Engineer: The target is a haloacid dehalogenase-like hydrolase from Rhodohalobacter sp. SW132. Its site sets exposed aromatic and aliphatic side chains among arginines and lysines, with polar loops nearby. How does a 64-residue helical minibinder cover the greasy parts while accommodating the charges?

The target sequence: MVKKKLVVIDLDHTLIGVDSFRFYINKKIKNGSFYALILKWLRRFRFIRLEDFKKYTIRLILEEDPELNNLTGNLTSFLNEPLLNKLKSEFVGDEFELLILSASPDNYVRILGERLQINAKGSHFENDTKTFMHIHGKGKIDYLLHHFPKDTYNYEYAISDSITDEKLLSLFKKSELIEPFKIKDAK

The starting binder: SLKSLSRREQSMIMLIAMIAAIEYYIETGGKHQKELVEALFDLQEQFDDEDDEEAERRRLRRRR

The predicted pose of the binder on its target:
């Protein structure tokens, strides 16, 4: 049996030109949400956990966009199209498993992945352990080793914009640490 | 400058500003919500701009 070749792709400032979570909470604030502002203030000064900040922000988004179609549709306008096309043309065939792996909430990361026809995983509440799985830094590594074990997958290629992924990138046969991809209309 | 204030002082300024804006919002019958929230957002952004990603980068550098 030939092992599948795993290709891991960071989302924010790599595959899209914004920090998606920051972009949307700022958009809610600019549209007049006191609640979104209070959430950001609470998190900025560490009065709430990161898990709670993400949970309450995603609930707020779901009030107006219950299927997350508008959010994920808007994110496609920030796509790094040259990178996406390069990755899809380079890693062709059933021997490759492309995975978007992001600290952003799995709620919309998964749906964005479906739009792009790439498997995707974001930060999520793991019901089995009753714990928040933060898909960031070491959390990305822990997720990969559990769900994509090295006896089944060859870690072929990874790409990210952030030094927080430096250890993750070191696990792959080939990796790139790029300058953050940024679209000028985003903050 | 606002950036030279302690984290506690920054949070208290923000809280006081939010209370004042909410009082004005209520007094005006719910008018100007967007403008008030934008003004508060602009005030909050005048602090050091650090988000969770930047905080993590700084923490990693200190561990080295």
């Amino acid at each position: 049996m030939v092992k599948k070749k795993l290709v891991v792709i960071d989302l924010d400032h790599t595959l899209i030109g914004v920090d998606s979570f920051r972009f949307y909470i700022n958009k809610k604030i600019k549209n007049g949400s006191f609640y979104a502002l209070i959430l950001k203030w609470l998190r900025r000064f560490r009065f709430i956990r990161l898990e709670d900040f993400k949970k309450y922000t995603i609930r707020l988004i779901l009030e107006e966009d219950p299927e997350l179609n508008n959010l994920t549709g808007n994110l496609t306008s920030f796509l790094n199209e040259p990178l996406l096309n390069k990755l899809k043309s380079e890693f062709v065939g059933d021997e490759f498993e492309l995975l978007i792996l992001s600290a952003s909430p799995d709620n919309y990361v998964r749906i964005l992945g479906e739009r792009l026809q790439i498997n995707a995983k974001g930060s999520h509440f793991e019901n089995d352990t009753k714990t928040f799985m933060h898909i960031h830094g070491k959390g990305k590594i822990d997720y990969l080793l559990h769900h994509f074990p090295k006896d089944t997958y060859n870690y072929e290629y990874a790409i990210s914009d952030s030094i927080t992924d430096e250890k993750l990138l070191s696990l792959f046969k080939k990796s790139e640490l790029i300058e953050p991809f940024k679209i000028k209309d985003a903050k | 400058s606002l950036k030279s204030l302690s984290r506690r002082e920054q949070s208290m300024i923000m809280l006081i500003a939010m209370i004042a804006a909410i009082e004005y919002y209520i007094e005006t019958g719910g008018k100007h919500q967007k403008e008030l929230v934008e003004a508060l957002f602009d005030l909050q952004e005048q602090f050091d701009d650090e988000d969770d990603e930047e905080a993590e980068r700084r923490r990693l550098r200190r561990r080295r």

Analyst: Every structure and outcome here is computed, not measured. Each trial is judged against the incumbent, the best design up to that point.

Engineer: Evaluate Q10I: better binder, worse binder, or equivalent?

Analyst: Worse, by prediction. In the binder's first helix, Gln10 hydrogen-bonds to target Arg44 and rests against target Phe45. Isoleucine cannot make that bond, which may matter, but the variant has no reliable pose to inspect.

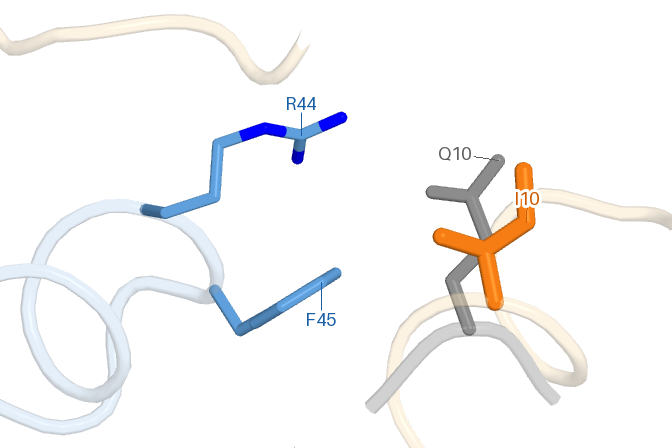
Q10I laid onto the earlier pose near target Arg44 and Phe45, with the old side chain gray, the new one orange and target residues blue. Here and below, any dashes link polar atoms that lie close in one sampled model; the text counts only contacts that most of the models share.

Engineer: Up, down, or flat: how does L40I affect binding?

Analyst: Down, as modelled. Leu40, in the binder's second helix, touches target Leu37. Isoleucine branches closer to the backbone and may fit less well, though the variant's placement is too uncertain to tell.

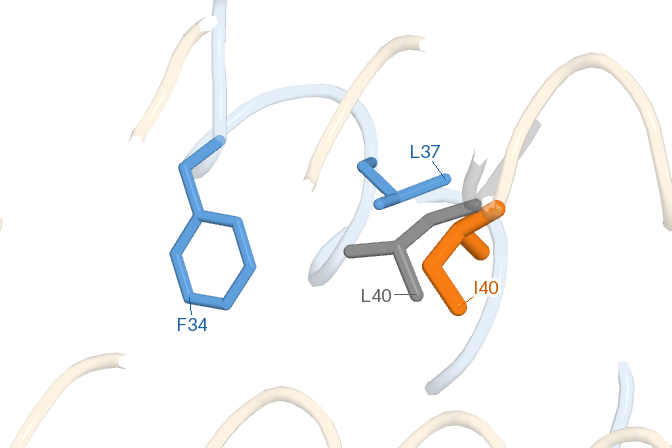
L40I beside target Phe34 and Leu37.

Engineer: So if I introduce Q44R+E45V, does binding go down?

Analyst: Yes, it is predicted to drop sharply. In the second helix, Gln44 only grazes the target, while Glu45 forms salt bridges with target Arg22 and Lys40. Removing an acid and adding a base beside those positive charges is plausibly costly. No dependable pose emerges, and neither substitution can be blamed alone.

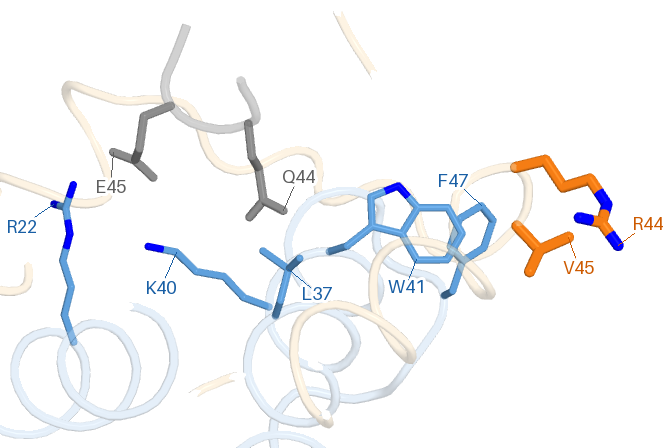
Q44R+E45V laid onto the earlier pose near target Arg22, Leu37, Lys40, Trp41 and Phe47.

Engineer: I'm thinking about V37Q. Worth it?

Analyst: Probably not; binding is predicted to fall. The second helix's Val37 nestles among target Ile29, Gly32, Ser33, Phe34 and Leu37. A longer, polar side chain probably suits that snug spot poorly, although the variant's docking is unresolved.

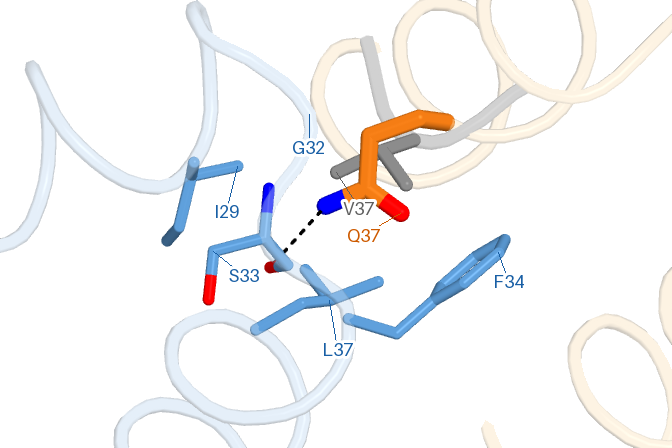
V37Q among target Ile29, Gly32, Ser33, Phe34 and Leu37.

Engineer: Does M18I impair binding?

Analyst: No, it improves predicted binding. Met18, in the first helix, lies against target Leu37 and Trp41; isoleucine keeps only Trp41. Elsewhere, binder Gln44 gains a hydrogen bond to the Trp41 backbone and binder Phe47 a backbone bond to target Arg44, while other contacts lapse. The stiffer side chain may seat the helices differently. M18I carries forward.

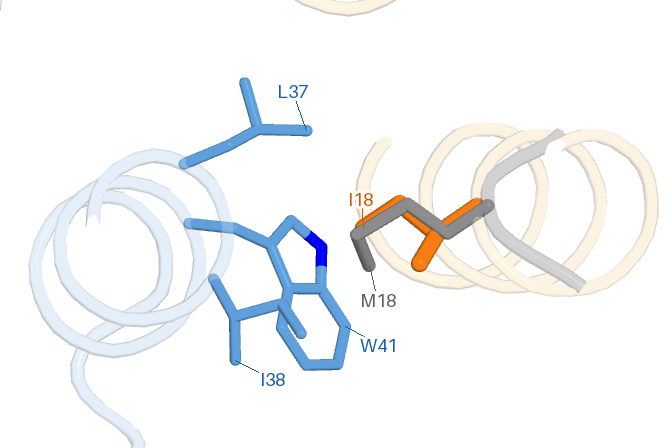
M18I near target Leu37, Ile38 and Trp41.

Engineer: Compare Q33A with the incumbent: which binds more tightly?

Analyst: The incumbent is expected to. Gln33, in the second helix, hydrogen-bonds to the backbone of target Gly32 and leans on target Phe34. Alanine makes no lasting contact, and binder Tyr25 also leaves Phe34. Glutamine's reach seems to secure this edge.

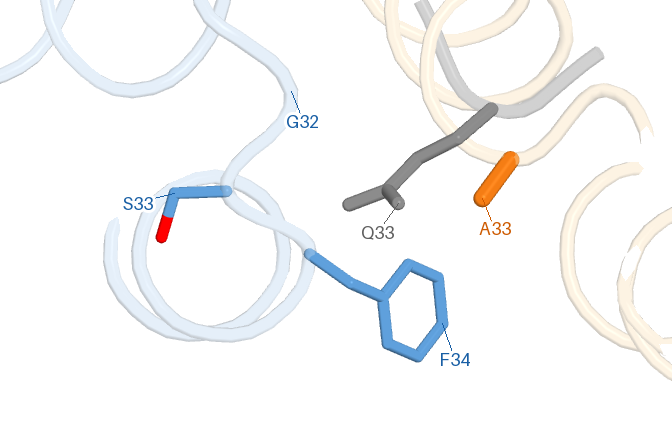
Q33A near target Gly32, Ser33 and Phe34.

Engineer: Is S11A+R57E better, worse, or equivalent?

Analyst: Better, by prediction. In the first helix, Ala11 keeps serine's backbone bond to target Trp41 and its contact with target Phe45 and Phe47. In the third, Glu57 touches target Ile163 as arginine did and adds a hydrogen bond to target Ser162. This trial cannot divide the credit, and both carry forward.

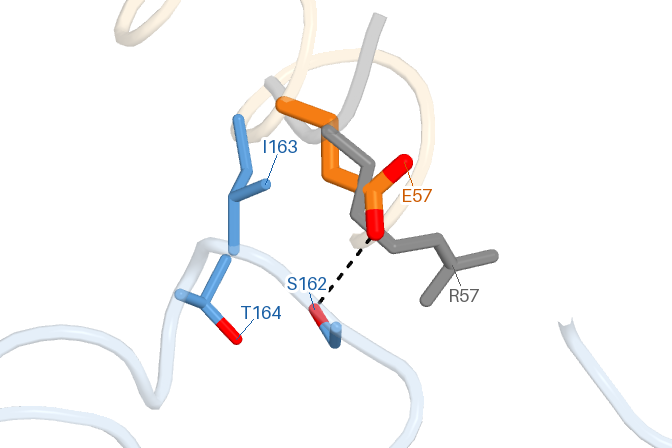
R57E near target Ser162, Ile163 and Thr164.

Engineer: And A11S: up, down, or flat?

Analyst: Flat, as modelled. Restoring serine keeps target Phe45 but loses target Phe47 and the backbone bond to target Trp41, at no evident cost. Either small residue serves, which suggests that R57E drove the preceding gain. Ala11 stays.

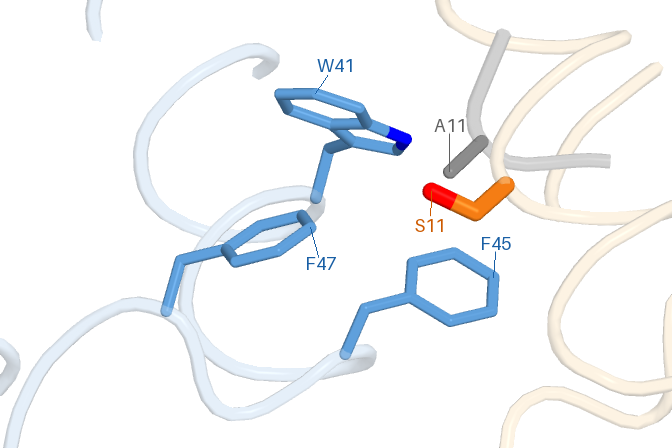
A11S near target Trp41, Phe45 and Phe47.

Engineer: If I introduce Q44Y, does binding go down?

Analyst: No, it is predicted to rise. Where binder Gln44 merely brushed the surface, tyrosine lies against target Lys40 and Arg44. An aromatic ring suits the long stems of basic side chains, apparently enough to outweigh binder Glu45 losing its salt bridge to Lys40. Tyr44 joins the incumbent.

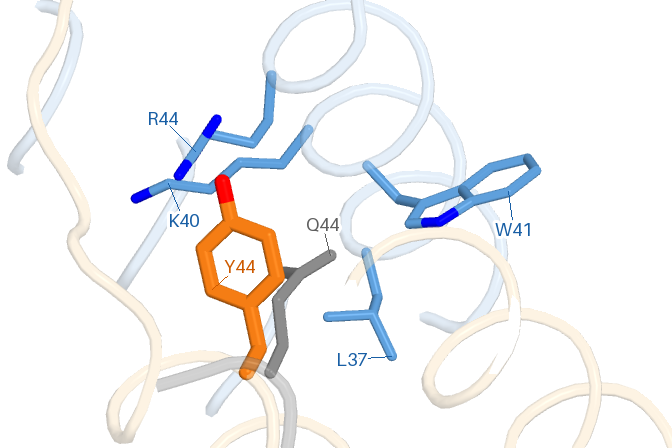
Q44Y near target Leu37, Lys40, Trp41 and Arg44.

Engineer: Is F41N worth making?

Analyst: Not for binding; little change is expected. The second helix's Phe41 covers target Asn26, Ile29, Lys30 and Leu37. Asparagine keeps Ile29 and Leu37 and hydrogen-bonds to target Lys40, which also regains binder Glu45. Polar gains may offset the lost coverage here. Phe41 stays.

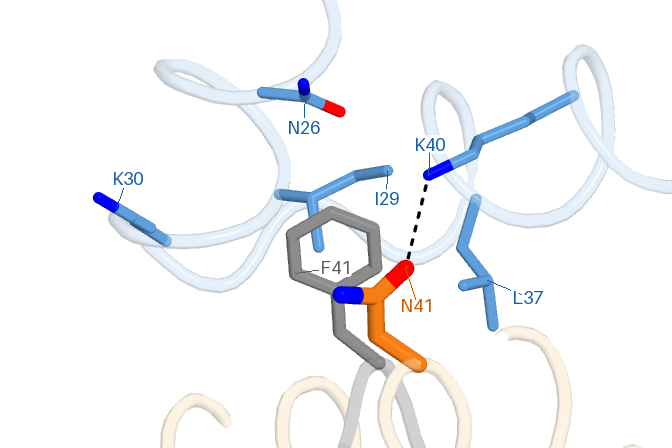
F41N among target Asn26, Ile29, Lys30, Leu37 and Lys40.

Engineer: Does Q10W+M14S impair binding?

Analyst: Yes, predicted binding suffers. Binder Trp10 touches target Phe45, as glutamine did. One turn along, Ser14 replaces methionine's contact with target Leu37 and Trp41 with a hydrogen bond to Trp41. Lost nonpolar cover is a plausible cause, but the substitutions are not separated.

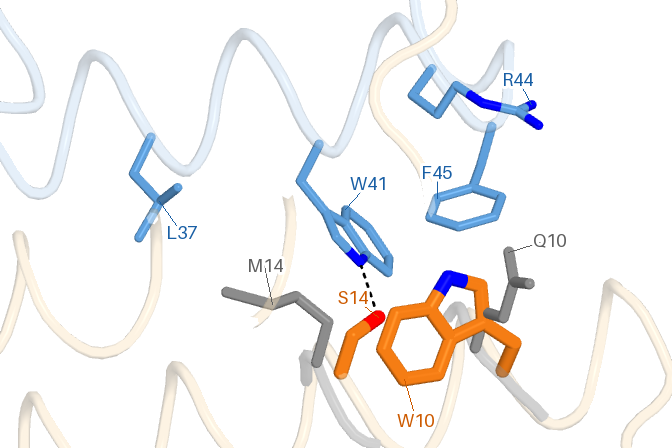
Q10W+M14S near target Leu37, Trp41, Arg44 and Phe45.

Engineer: Which binds more tightly, R7M+I22L or the incumbent?

Analyst: The variant, by prediction. Binder Arg7 hydrogen-bonds to the backbone of target Arg44 but brings positive charge close to that residue and target Arg46. Methionine instead rests on Arg44 and target Phe45. Farther along the first helix, Leu22 retains isoleucine's contact with target Phe34. Relief of repulsion may contribute, though neither substitution is isolated. Both carry forward.

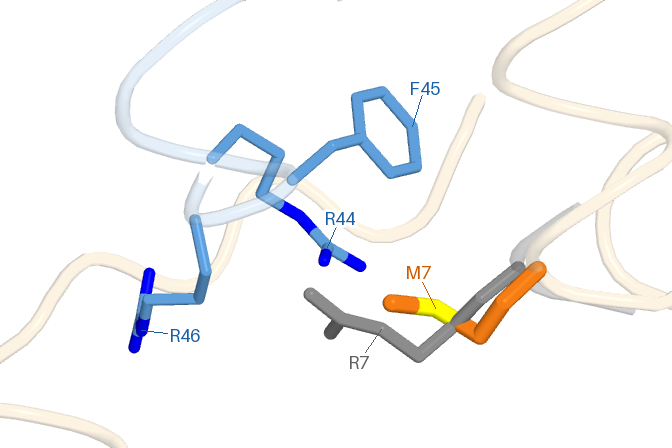
R7M near target Arg44, Phe45 and Arg46.

Engineer: Evaluate F41N on this incumbent: better, worse, or equivalent?

Analyst: Worse, as modelled. Asparagine again gives up target Asn26 and Lys30 and bonds to target Lys40. This time binder Glu45 gains no salt bridge, and binder Asp49 loses a backbone bond to target Arg22. The cost of removing the ring seems to depend on its surroundings, so Phe41 remains.

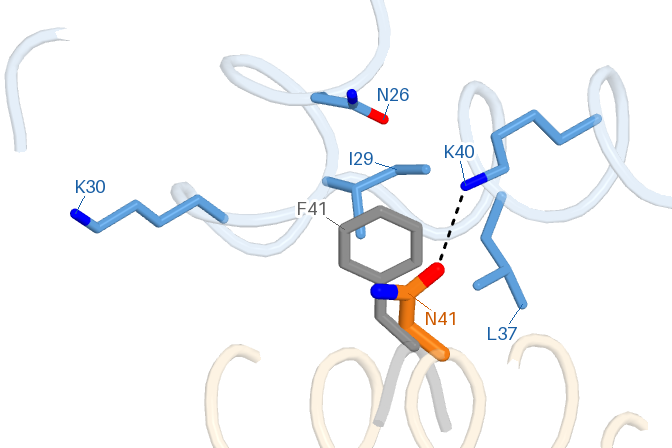
F41N near target Asn26, Ile29, Lys30, Leu37 and Lys40.

Engineer: Up, down, or flat for L15N?

Analyst: Down, by prediction. Both residues touch target Trp41 from the first helix, and binder Gln10 even gains a hydrogen bond to target Arg44, so the contacts don't explain the drop. A polar amide may simply partner the indole less well than leucine does.

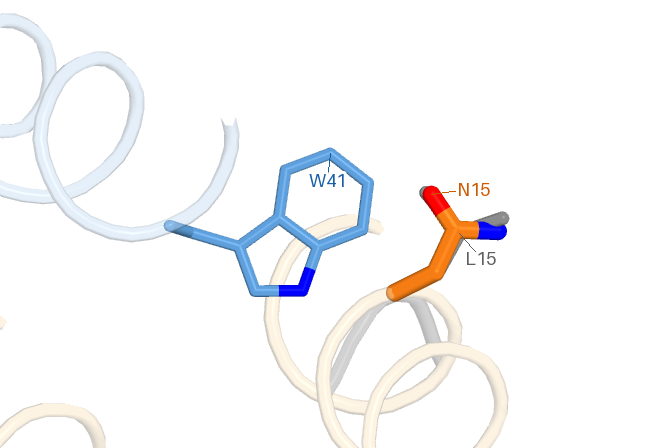
L15N beside target Trp41.

Engineer: So if I introduce D51T, does binding go down?

Analyst: No, it is expected to go up. Asp51, in the loop before the binder's third helix, forms a salt bridge with target Arg22 but sits near negatively charged target Asp19. Neutral threonine still touches Arg22. Binder Asp49 loses its own Arg22 salt bridge and bonds to target Asn26, while binder Glu53 pairs with target Lys54. Eased repulsion and this rearrangement probably outweigh the losses. Thr51 is kept.

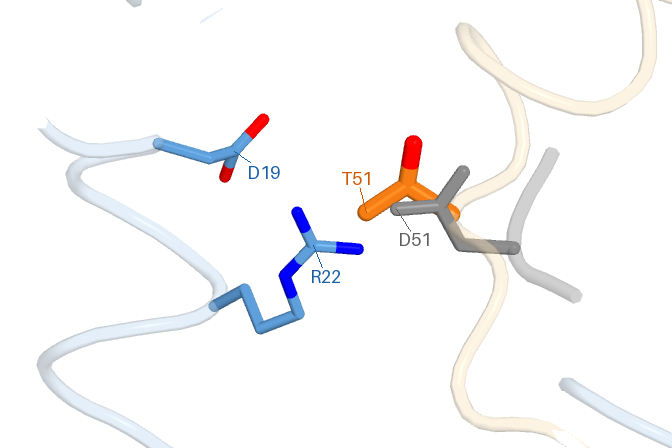
D51T near target Asp19 and Arg22.

Engineer: Which design comes out best overall?

Analyst: The one carrying R7M+S11A+M18I+I22L+Q44Y+D51T+R57E. It is predicted to bind far better than the start, with a confidently modelled interface.

Its sequence: SLKSLSMREQAMIMLIAIIAALEYYIETGGKHQKELVEALFDLYEQFDDETDEEAEERRLRRRR

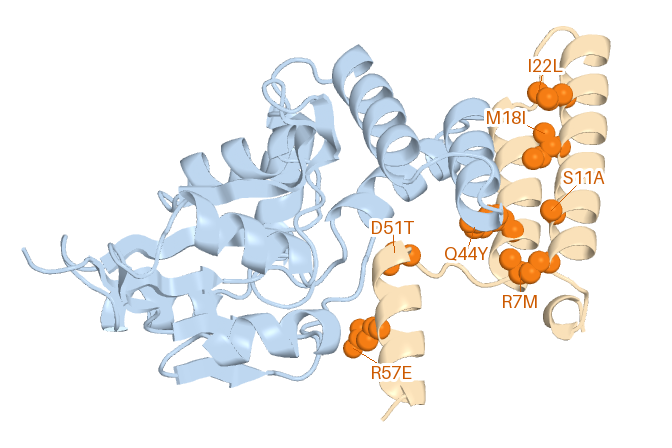
The final complex, with the target pale blue, the binder pale orange and side chains that differ from the start as orange spheres.

Engineer: What does this target want from a binder?

Analyst: The predictions favor nonpolar cover for target Trp41 and Phe45, supplied by binder Met7, Met14, Leu15 and Ile18, with a small residue at 11. Around the target's Ile29, Phe34 and Leu37, they favor binder Val37, Leu40 and Phe41, with Gln33 bonding to the neighbouring loop. Binder Gln10 is best left in place, and Tyr44 suits the stems of target Lys40 and Arg44.

Charge needs placing individually. The best design pairs binder Asp52 with target Arg43 and Arg46, sets binder Glu57 by target Ser162, and leaves binder position 51 neutral near target Asp19. The predictions suggest avoiding positive charge near the target's basic cluster, polar replacements at binder positions 15 and 37, shortening binder Gln33, and assuming that leucine and isoleucine are interchangeable.